F119 is the residue to notice first on this target: an aromatic side chain on a loop, with the acidic D118 on one side and P120 on the other. Near it, strand residues I136 and I143 add greasy surface, and K141 adds a positive charge. Further off lie a second greasy patch around V71 and F72, and a charged corner where K41 sits close to E44. The target is a DUF6265 domain-containing protein from Sphingobacteriaceae.

Target sequence: MKKILFLAALLTATITSHAQTQKDFGKLHWLAGTWQSTNNKPGEIDTETWQIASTTTMTGTGITLKGKDTVFVEHLQLVVNGNAIYYMARVGKSLKAVPFKLTQITADSFTCENPEHDFPKKITYQLEGNRIKAAISGDGKAINYEFVKLPAHKQ

The binder is a 90-residue helical miniprotein. Its Y35, on helix 2, rests against F119, I136 and I143.

Starting binder sequence: MTDREFRRRTLNKMRRIADNDEPVDPSSAFLYMKYLRHTFIDDPEVVDELDDAFDRYLGDLPGPEAPVPTETLREFTEALKAVVEAAEAR

A model of the two together, with the target as the first chain:
Amino acid sequence: MKKILFLAALLTATITSHAQTQKDFGKLHWLAGTWQSTNNKPGEIDTETWQIASTTTMTGTGITLKGKDTVFVEHLQLVVNGNAIYYMARVGKSLKAVPFKLTQITADSFTCENPEHDFPKKITYQLEGNRIKAAISGDGKAINYEFVKLPAHKQ
Amino acid sequence: MTDREFRRRTLNKMRRIADNDEPVDPSSAFLYMKYLRHTFIDDPEVVDELDDAFDRYLGDLPGPEAPVPTETLREFTEALKAVVEAAEAR
Repeated sequence: MKKILFLAALLTATITSHAQTQKDFGKLHWLAGTWQSTNNKPGEIDTETWQIASTTTMTGTGITLKGKDTVFVEHLQLVVNGNAIYYMARVGKSLKAVPFKLTQITADSFTCENPEHDFPKKITYQLEGNRIKAAISGDGKAINYEFVKLPAHKQ
Repeated sequence: MTDREFRRRTLNKMRRIADNDEPVDPSSAFLYMKYLRHTFIDDPEVVDELDDAFDRYLGDLPGPEAPVPTETLREFTEALKAVVEAAEAR
């Protein structure tokens, strides 16, 4: 008789191939464009602009304006490194980017995590039509953001 | 964690940055301020008081990547702490 079947099921989820990682990265292309926050304080403008830089990299910039002044800048990347995708965040002049490994990717969403980071430990983006719902969370605390896509061109 | 615990952790981190010149970039204080404001999103009077502190201590910097003097960061942190403690005492 035979009960050797247990161990085979435990090994199936350990490695994402490079080809699969590249296909998963393509699922993130909906993020390209300029997104403006809809749940910020009146008198402030928060935008997040993403560009496709290569087949393995997207770059983003988060900017907060108060009146005409730029008061906050965040530099963002989505990057393939090995068989994983990382969301990289760097605030202002910081030389250290904080990496968050993508743990879930669908056609219209992603989740990335860094359990060693103090806060956040998890970041989610969810596309819903022309809007994004994003959240940062950790240790039972979440902060929610909502964005709408700005037109690519106006005359 | 509760909003009160999160605020305490955030303010303590800002204080350590100001007091000890920790390797965390001083510009990260902008990020922590945004987190604090969000915990008071349903209390616009408190949000206005936090924003007034920001305008007084950091709003005149030449840009978001400009160095934040240690004393300026300390004064900003103390101003934010005062607003938070008063709000939580109600």

Nothing here was measured: the structures and the verdicts on binding are all a prediction model's estimates, best read as reasonable guesses. Each mutant is compared with the parent, the best design so far, and its edits are carried forward only if it is predicted to do better.

Q: Suppose someone swapped in K to R at position 13 and R to V at position 37. Would that be an upgrade for predicted binding?

A: No, a large downgrade, by the prediction. In the parent, K13 on helix 1 only grazes the target's D118. R37 on helix 2 does more, pairing with E44 and lying along K41 despite the like charge. The model finds no reliable arrangement for the mutant, so its new contacts can't be read. Valine has no charge to offer E44, which may be part of the trouble.

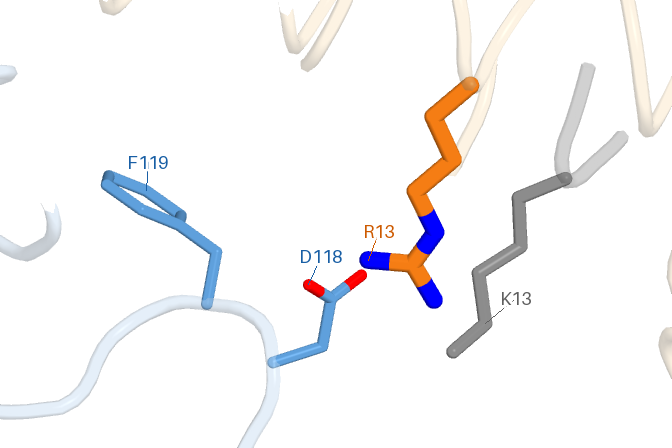
Binder position 13, with the old K in gray and the new R in orange, near the target's D118 and F119 in blue. The close-ups each come from a single predicted structure, whose polar contacts are dashed; the text counts only contacts that most of the models share.

Q: What happens to predicted binding if we go with S to V at position 27 and D to R at position 51?

A: It gets much weaker, according to the model. S27, on helix 2, sits lightly against V91 and G92. D51, on helix 3, forms a salt bridge with K41, though it also lies near the acidic E44. Again no trustworthy pose emerges. Arginine at 51 would bring positive charge towards K41, a likely source of repulsion, but the two edits can't be judged apart.

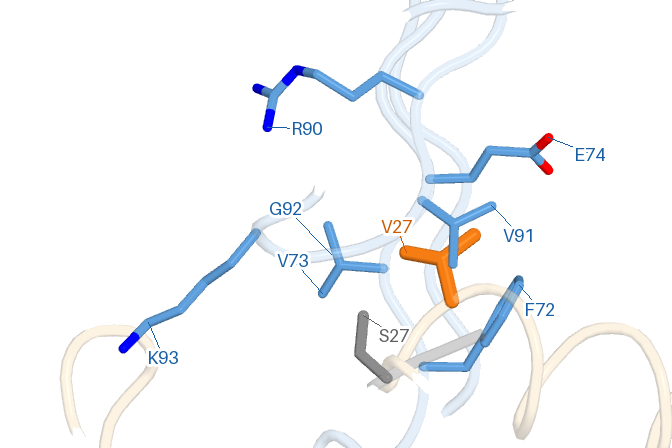
The S to V edit at binder position 27, with target residues F72, V73, E74, R90, V91, G92 and K93.

Q: Does the pair K to R at position 13 and D to E at position 51 compromise predicted binding relative to the parent?

A: Yes, it compromises it badly in the model. Yet R13 gains a salt bridge with D118, where K13 had only a light touch. E51 keeps its negative charge but trades K41 for K66. The whole pose shifts: M1 loses its backbone link to D139, L31 leaves F72 for A89 and V98, and Y35 no longer packs on I143. S27 picks up a hydrogen bond to the backbone of K96. Those losses probably outweigh the gains.

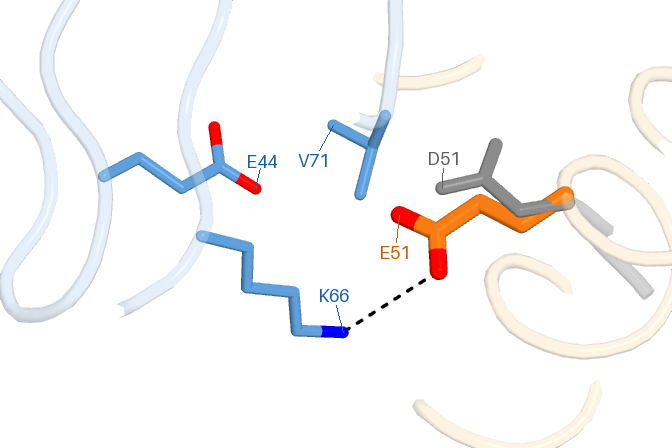
The D to E edit at binder position 51, with target residues E44, K66 and V71.

Q: Would you be so kind as to tell me whether the mutant with M to E at position 1 and Y to W at position 35 is predicted to bind the target more tightly or more loosely than the parent does?

A: Far more loosely, unfortunately, as predicted. W35 still covers F119, I136 and I143, and even adds K141, so lost packing at that spot isn't the explanation. M1, at the binder's start, had packed on D139 and bonded to it backbone to backbone; E1 only skims D139 and K141. Two acidic side chains meeting there may repel each other. The binder also settles in a different pose, so blame can't be assigned to either edit.

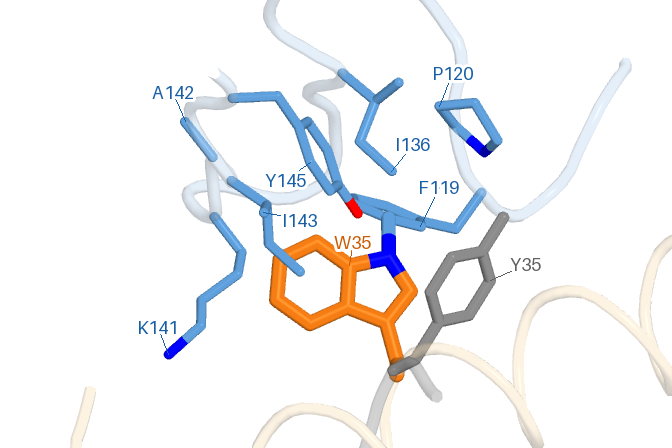
The Y to W edit at binder position 35, with target residues F119, P120, I136, K141, A142, I143 and Y145.

Q: I would appreciate it if you could let me know whether Y to L at position 35 with D to F at position 51 tends to improve or spoil predicted binding.

A: It tends to spoil it, and by a wide margin in the model. Y35 gives up its ring against F119, I136 and I143, while D51 gives up its salt bridge with K41. No dependable pose comes back to show what L35 and F51 do instead. Phenylalanine can't replace the charge that paired with K41, which plausibly contributes.

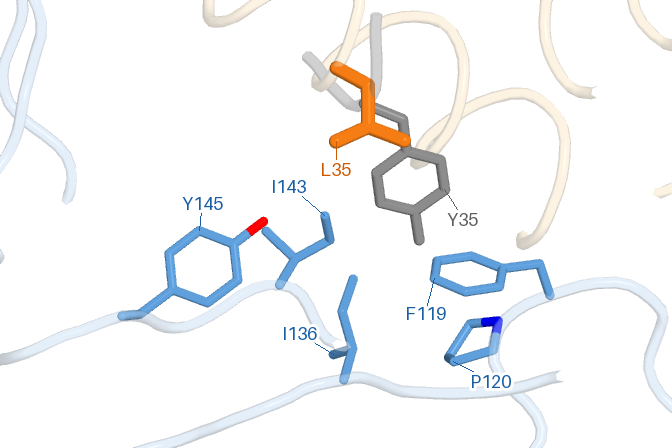
The Y to L edit at binder position 35, with target residues F119, P120, I136, I143 and Y145.

Q: Suppose someone swapped in T to S at position 39 and D to E at position 51. Would the model call that an upgrade?

A: No, it predicts a large downgrade. Position 39, on helix 2, changes little: T39 grazes K141, and S39 grazes K141 and I143. At 51, the salt bridge with K41 disappears, and E51 merely brushes V71 in a different pose. Glutamate carries the same charge as aspartate but is longer, so charge alone seems not to be enough here.

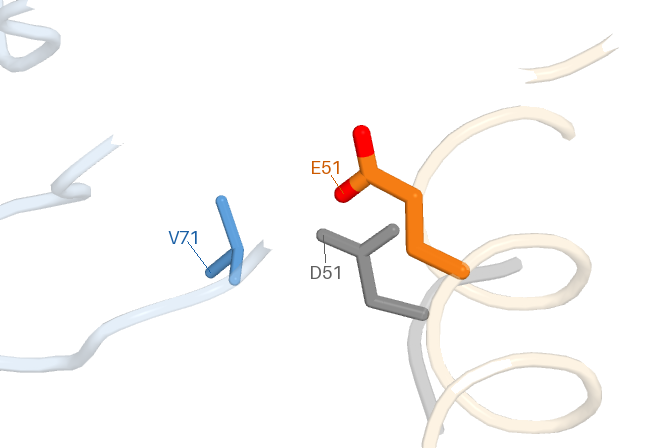
The D to E edit at binder position 51, with target residue V71.

Q: What happens to predicted binding with F to D at position 6 and P to S at position 64?

A: It becomes much weaker in the model. F6, on helix 1, packs on F119 and K141; P64, on a loop, packs on T70. The mutant has no pose firm enough to interpret. Aspartate puts a charge where a greasy ring had met F119, a poor exchange on general grounds, though the serine may matter too.

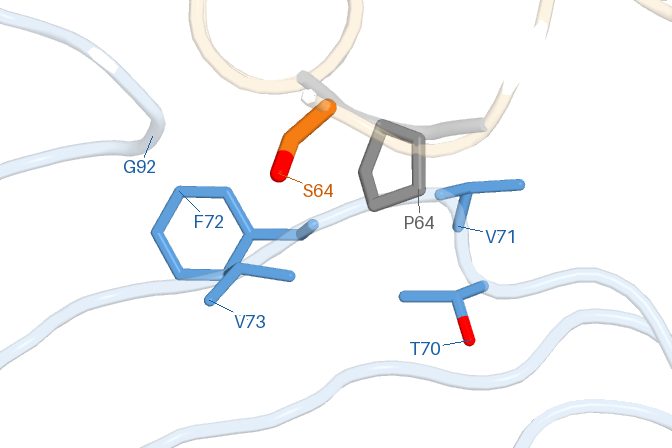
The P to S edit at binder position 64, with target residues T70, V71, F72, V73 and G92.

Q: Does the combination of L to F at position 31 and D to E at position 55 compromise predicted binding relative to the parent?

A: Yes, plainly, though the predicted drop isn't among the largest. L31, on helix 2, had packed on F72; F31 finds H117, F119 and P120 in a different pose. D55, on helix 3, had a salt bridge with K66, and E55 holds no steady contact. Losing that charge pair may hurt, but the altered pose blurs the cause.

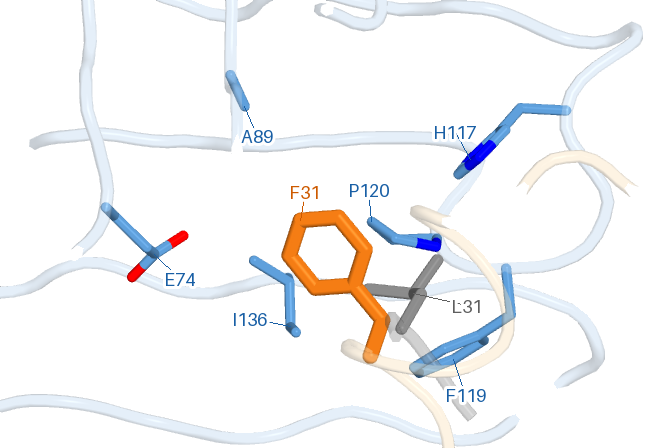
The L to F edit at binder position 31, with target residues E74, A89, H117, F119, P120 and I136.

Q: Would you kindly tell me whether the mutant with Y to E at position 35 and D to A at position 55 is predicted to bind more tightly or more loosely than the parent?

A: Much more loosely, by the model's estimate. E35 just touches F119 and loses I136 and I143, while A55 has nothing to offer K66. R37 also stops packing on K41. There are gains, with D25 hydrogen bonding to S94 and L31 packing on V91, but they don't rescue it. A charged side chain is likely a poor match for the greasy surface beneath position 35.

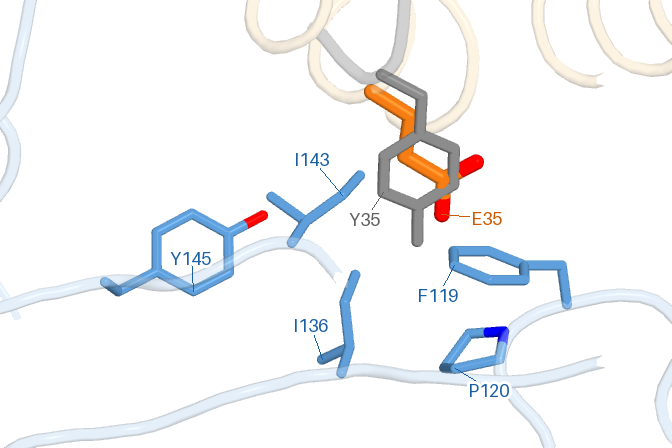
The Y to E edit at binder position 35, with target residues F119, P120, I136, I143 and Y145.

Q: I would be glad to know whether K to P at position 34 with Y to F at position 35 tends to improve or spoil predicted binding.

A: It tends to spoil it, severely, in the prediction. K34, on helix 2, hydrogen bonds to T64, and Y35 packs on F119, I136 and I143. No convincing pose replaces them. Y to F is a small change, removing one hydroxyl, whereas proline tends to disrupt a helix. That makes proline the likelier culprit, without proving it.

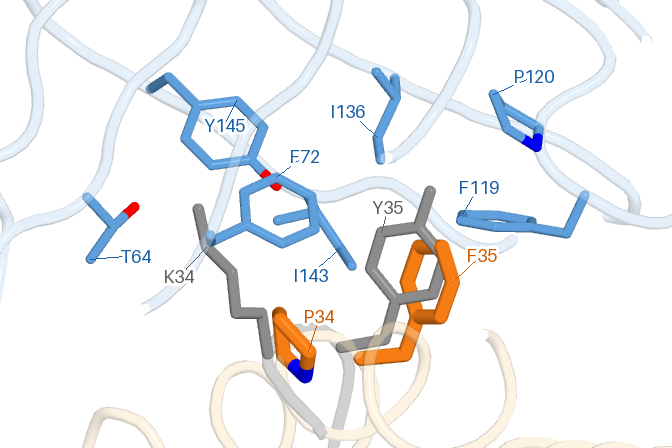
The K to P edit at position 34 and the Y to F edit at position 35 of the binder, with target residues T64, F72, F119, P120, I136, I143 and Y145.

Q: Suppose someone swapped in L to A at position 31 and D to P at position 55. Would that be a predicted upgrade?

A: No, a large downgrade in the model. L31 had packed on F72, and D55 had paired with K66. The new pose is too uncertain to read. Alanine is smaller than leucine and proline carries no charge, so both contacts would be expected to suffer. Which loss counts more is unknown.

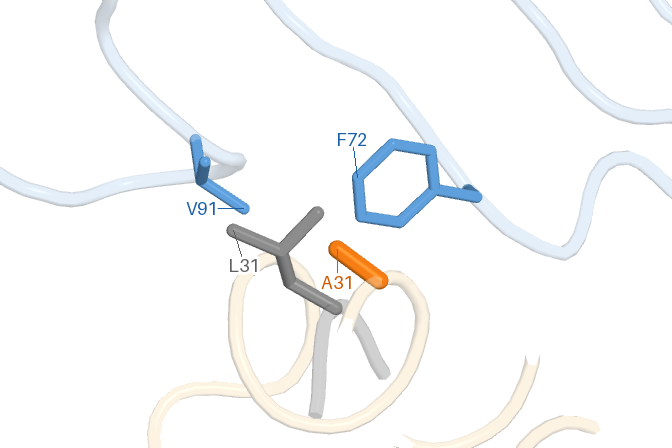
The L to A edit at binder position 31, with target residues F72 and V91.

Q: What happens to predicted binding if we go with F to M at position 6 and R to Y at position 37?

A: It weakens greatly, as modelled. F6 had covered F119 and K141, and R37 had paired with E44 while lying along K41. The model offers no solid pose for M6 or Y37. Methionine is still greasy, but tyrosine lacks the positive charge that met E44, a plausible cost.

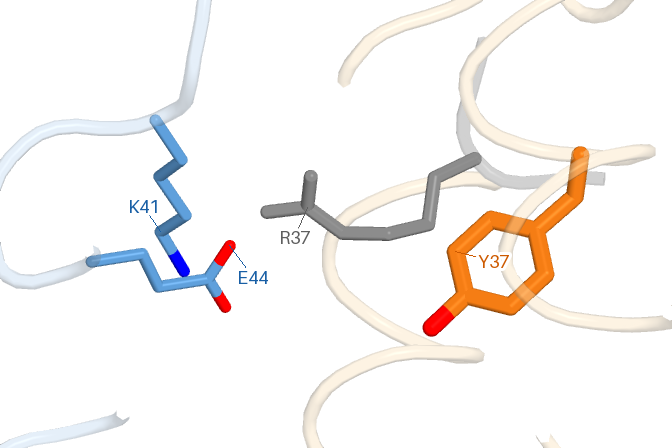
The R to Y edit at binder position 37, with target residues K41 and E44.

Q: Does the mutant with R to N at position 7 and E to D at position 65 compromise binding relative to the parent, in the model's view?

A: No, it's a predicted improvement, and this mutant becomes the parent with both edits carried forward. The contacts don't explain why. Position 7, on helix 1, has no steady contact before or after. E65, on a loop, had packed on K93, and D65 doesn't. Elsewhere M1 now packs on K141 and F30 on E44, and R37 is no longer crowded against K41, but D48 loses its salt bridge with K41.

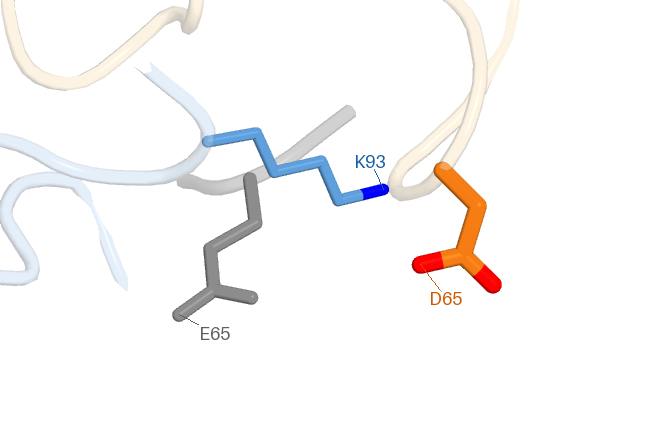
The E to D edit at binder position 65, with target residue K93.

Q: Could you tell me whether the mutant with E to A at position 49 and D to E at position 65 is predicted to bind more tightly or more loosely than this new parent?

A: Far more loosely, the model suggests. The second edit restores the original residue at 65; the first removes a charge from helix 3. Neither position has a steady target contact in the parent, and the mutant has no reliable pose, so the contacts give no reason. The result is in line with aspartate suiting position 65, but E to A at 49 could equally be responsible.

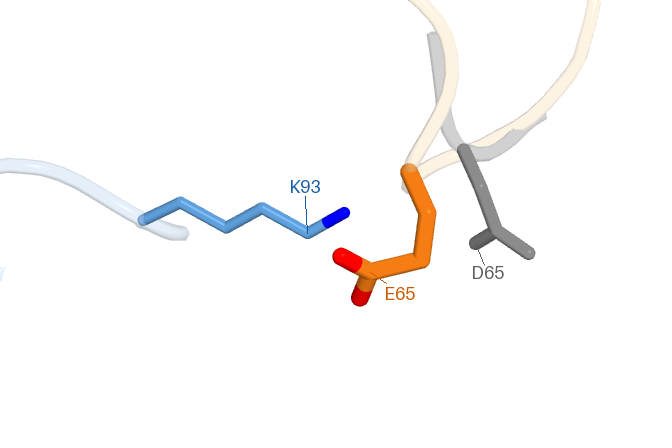
The D to E edit at binder position 65, with target residue K93.

Q: I would appreciate knowing whether R to K at position 9 with V to T at position 47 tends to improve or spoil predicted binding.

A: It tends to spoil it, by a large predicted margin. R9, on helix 1, had salt bridges with D118 and D139 and a hydrogen bond to the backbone of D118. K9 holds none of them, although it keeps the positive charge. On helix 3, V47 only grazed K41, while T47 hydrogen bonds to it and packs on it. The pose is different, and losing both acidic partners probably costs more than T47 gains.

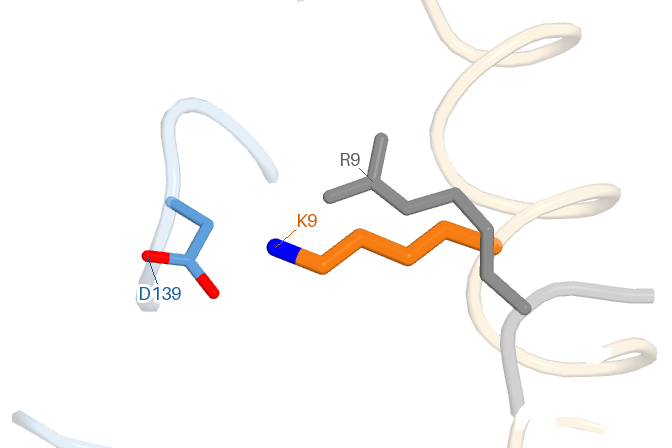
The R to K edit at binder position 9, with target residue D139.

Q: Suppose someone swapped in L to I at position 31 and R to T at position 37. Upgrade or not, by the prediction?

A: Not an upgrade; a large predicted downgrade. I31 leaves F72 and packs on F119 and I136 in a different pose. R37 had a salt bridge with E44 and packed on K41; T37 has only a hydrogen bond from its own backbone to K41. Threonine is uncharged, so the lost pairing with E44 is a reasonable suspect.

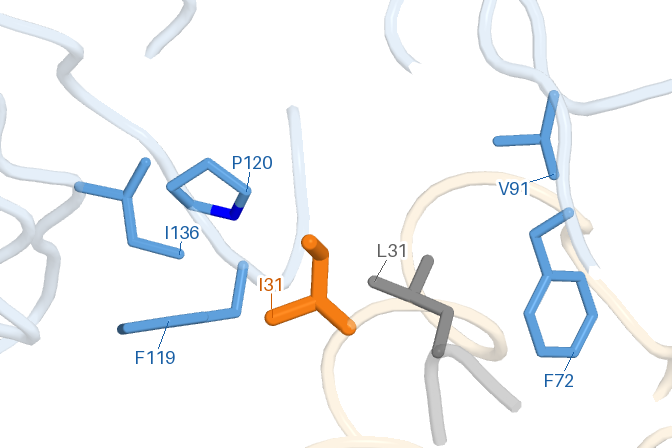
The L to I edit at binder position 31, with target residues F72, V91, F119, P120 and I136.

Q: What happens to predicted binding if we go with S to Q at position 28 and V to T at position 47?

A: It improves in the model, so both edits are carried forward in a new parent. S28, on helix 2, had lightly touched V91 and S94; the longer Q28 packs on L95, which may help. T47 grazes K41 much as V47 did. Elsewhere D48 regains its salt bridge with K41 and P64 packs on T70 and V71, while F30 loses E44 and L58 loses V71. The edits came together, so neither earns sole credit.

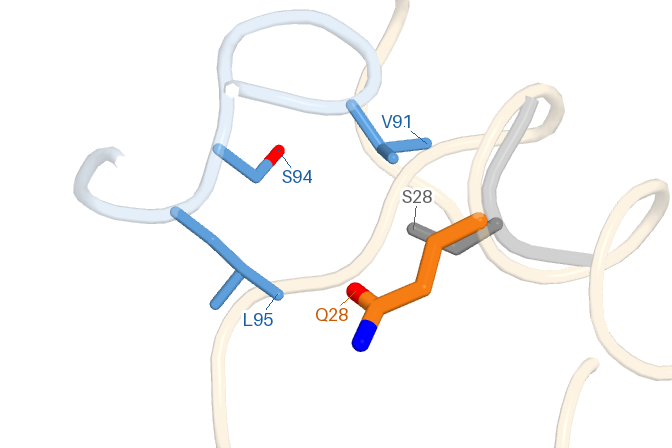
The S to Q edit at binder position 28, with target residues V91, S94 and L95.

Q: Does the pair R to Q at position 9 and F to L at position 30 compromise predicted binding relative to the parent?

A: Yes, it's plainly weaker in the prediction. Q9 has no steady contact where R9 had paired with D118 and D139. L30, on helix 2, keeps F72 but loses T64 and V71. S27 leaves F72 and the backbone of V73, and H38 loses its bond to the backbone of A142. F6 gains I143, S27 gains V91 and K34 gains T64. Glutamine's lack of charge probably matters, though the smaller L30 may too.

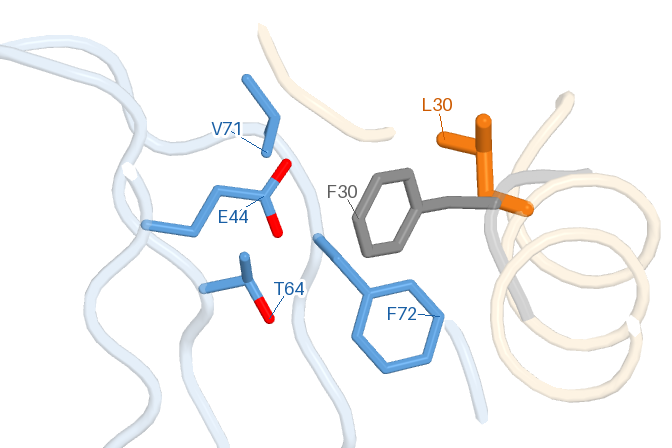
The F to L edit at binder position 30, with target residues E44, T64, V71 and F72.

The best design is therefore the parent carrying N7, Q28, T47 and D65, predicted to bind far better than the start.

Final binder sequence: MTDREFNRRTLNKMRRIADNDEPVDPSQAFLYMKYLRHTFIDDPEVTDELDDAFDRYLGDLPGPDAPVPTETLREFTEALKAVVEAAEAR

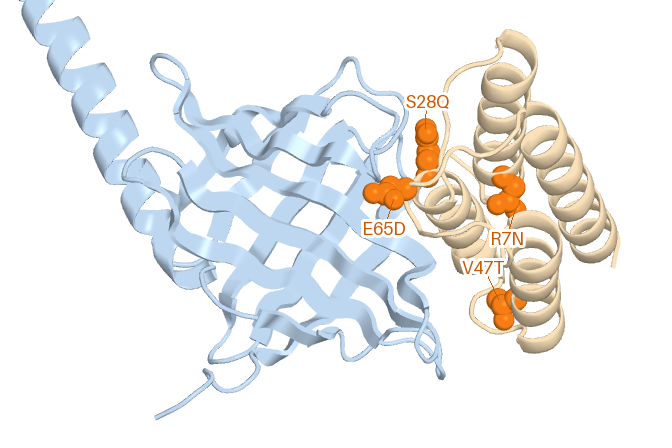
The whole final complex, target in pale blue and binder in pale orange, with the side chains that differ from the start as orange spheres.

What does this target want from a binder? The predictions favor greasy side chains on helix 2 over its two greasy patches: Y35 on F119, I136 and I143, and L31 and F30 around F72. W, L, E and F at 35 all came with large predicted losses, as did A and I at 31, while F at 31 and L at 30 came with smaller ones. Every one had a partner edit, so these are leanings, not proofs. F6 also covers F119, and neither D nor M did well there.

Around that core, the predictions favor matched charges. R9 meets D118 and D139, and neither K nor Q kept those contacts. R37 meets E44, and uncharged V, Y and T all fared badly. D51 meets K41, and D55 meets K66; even glutamate, with the same charge, did poorly at both. At the edge, Q28 reaching L95 and D65 near K93 belong to the best design, though their separate contributions are unknown.

What to avoid, then, is breaking those charge pairs, putting a charge on the greasy patches, or placing proline within the helices. It also pays to distrust a single new contact: several mutants gained one and were still predicted to bind worse.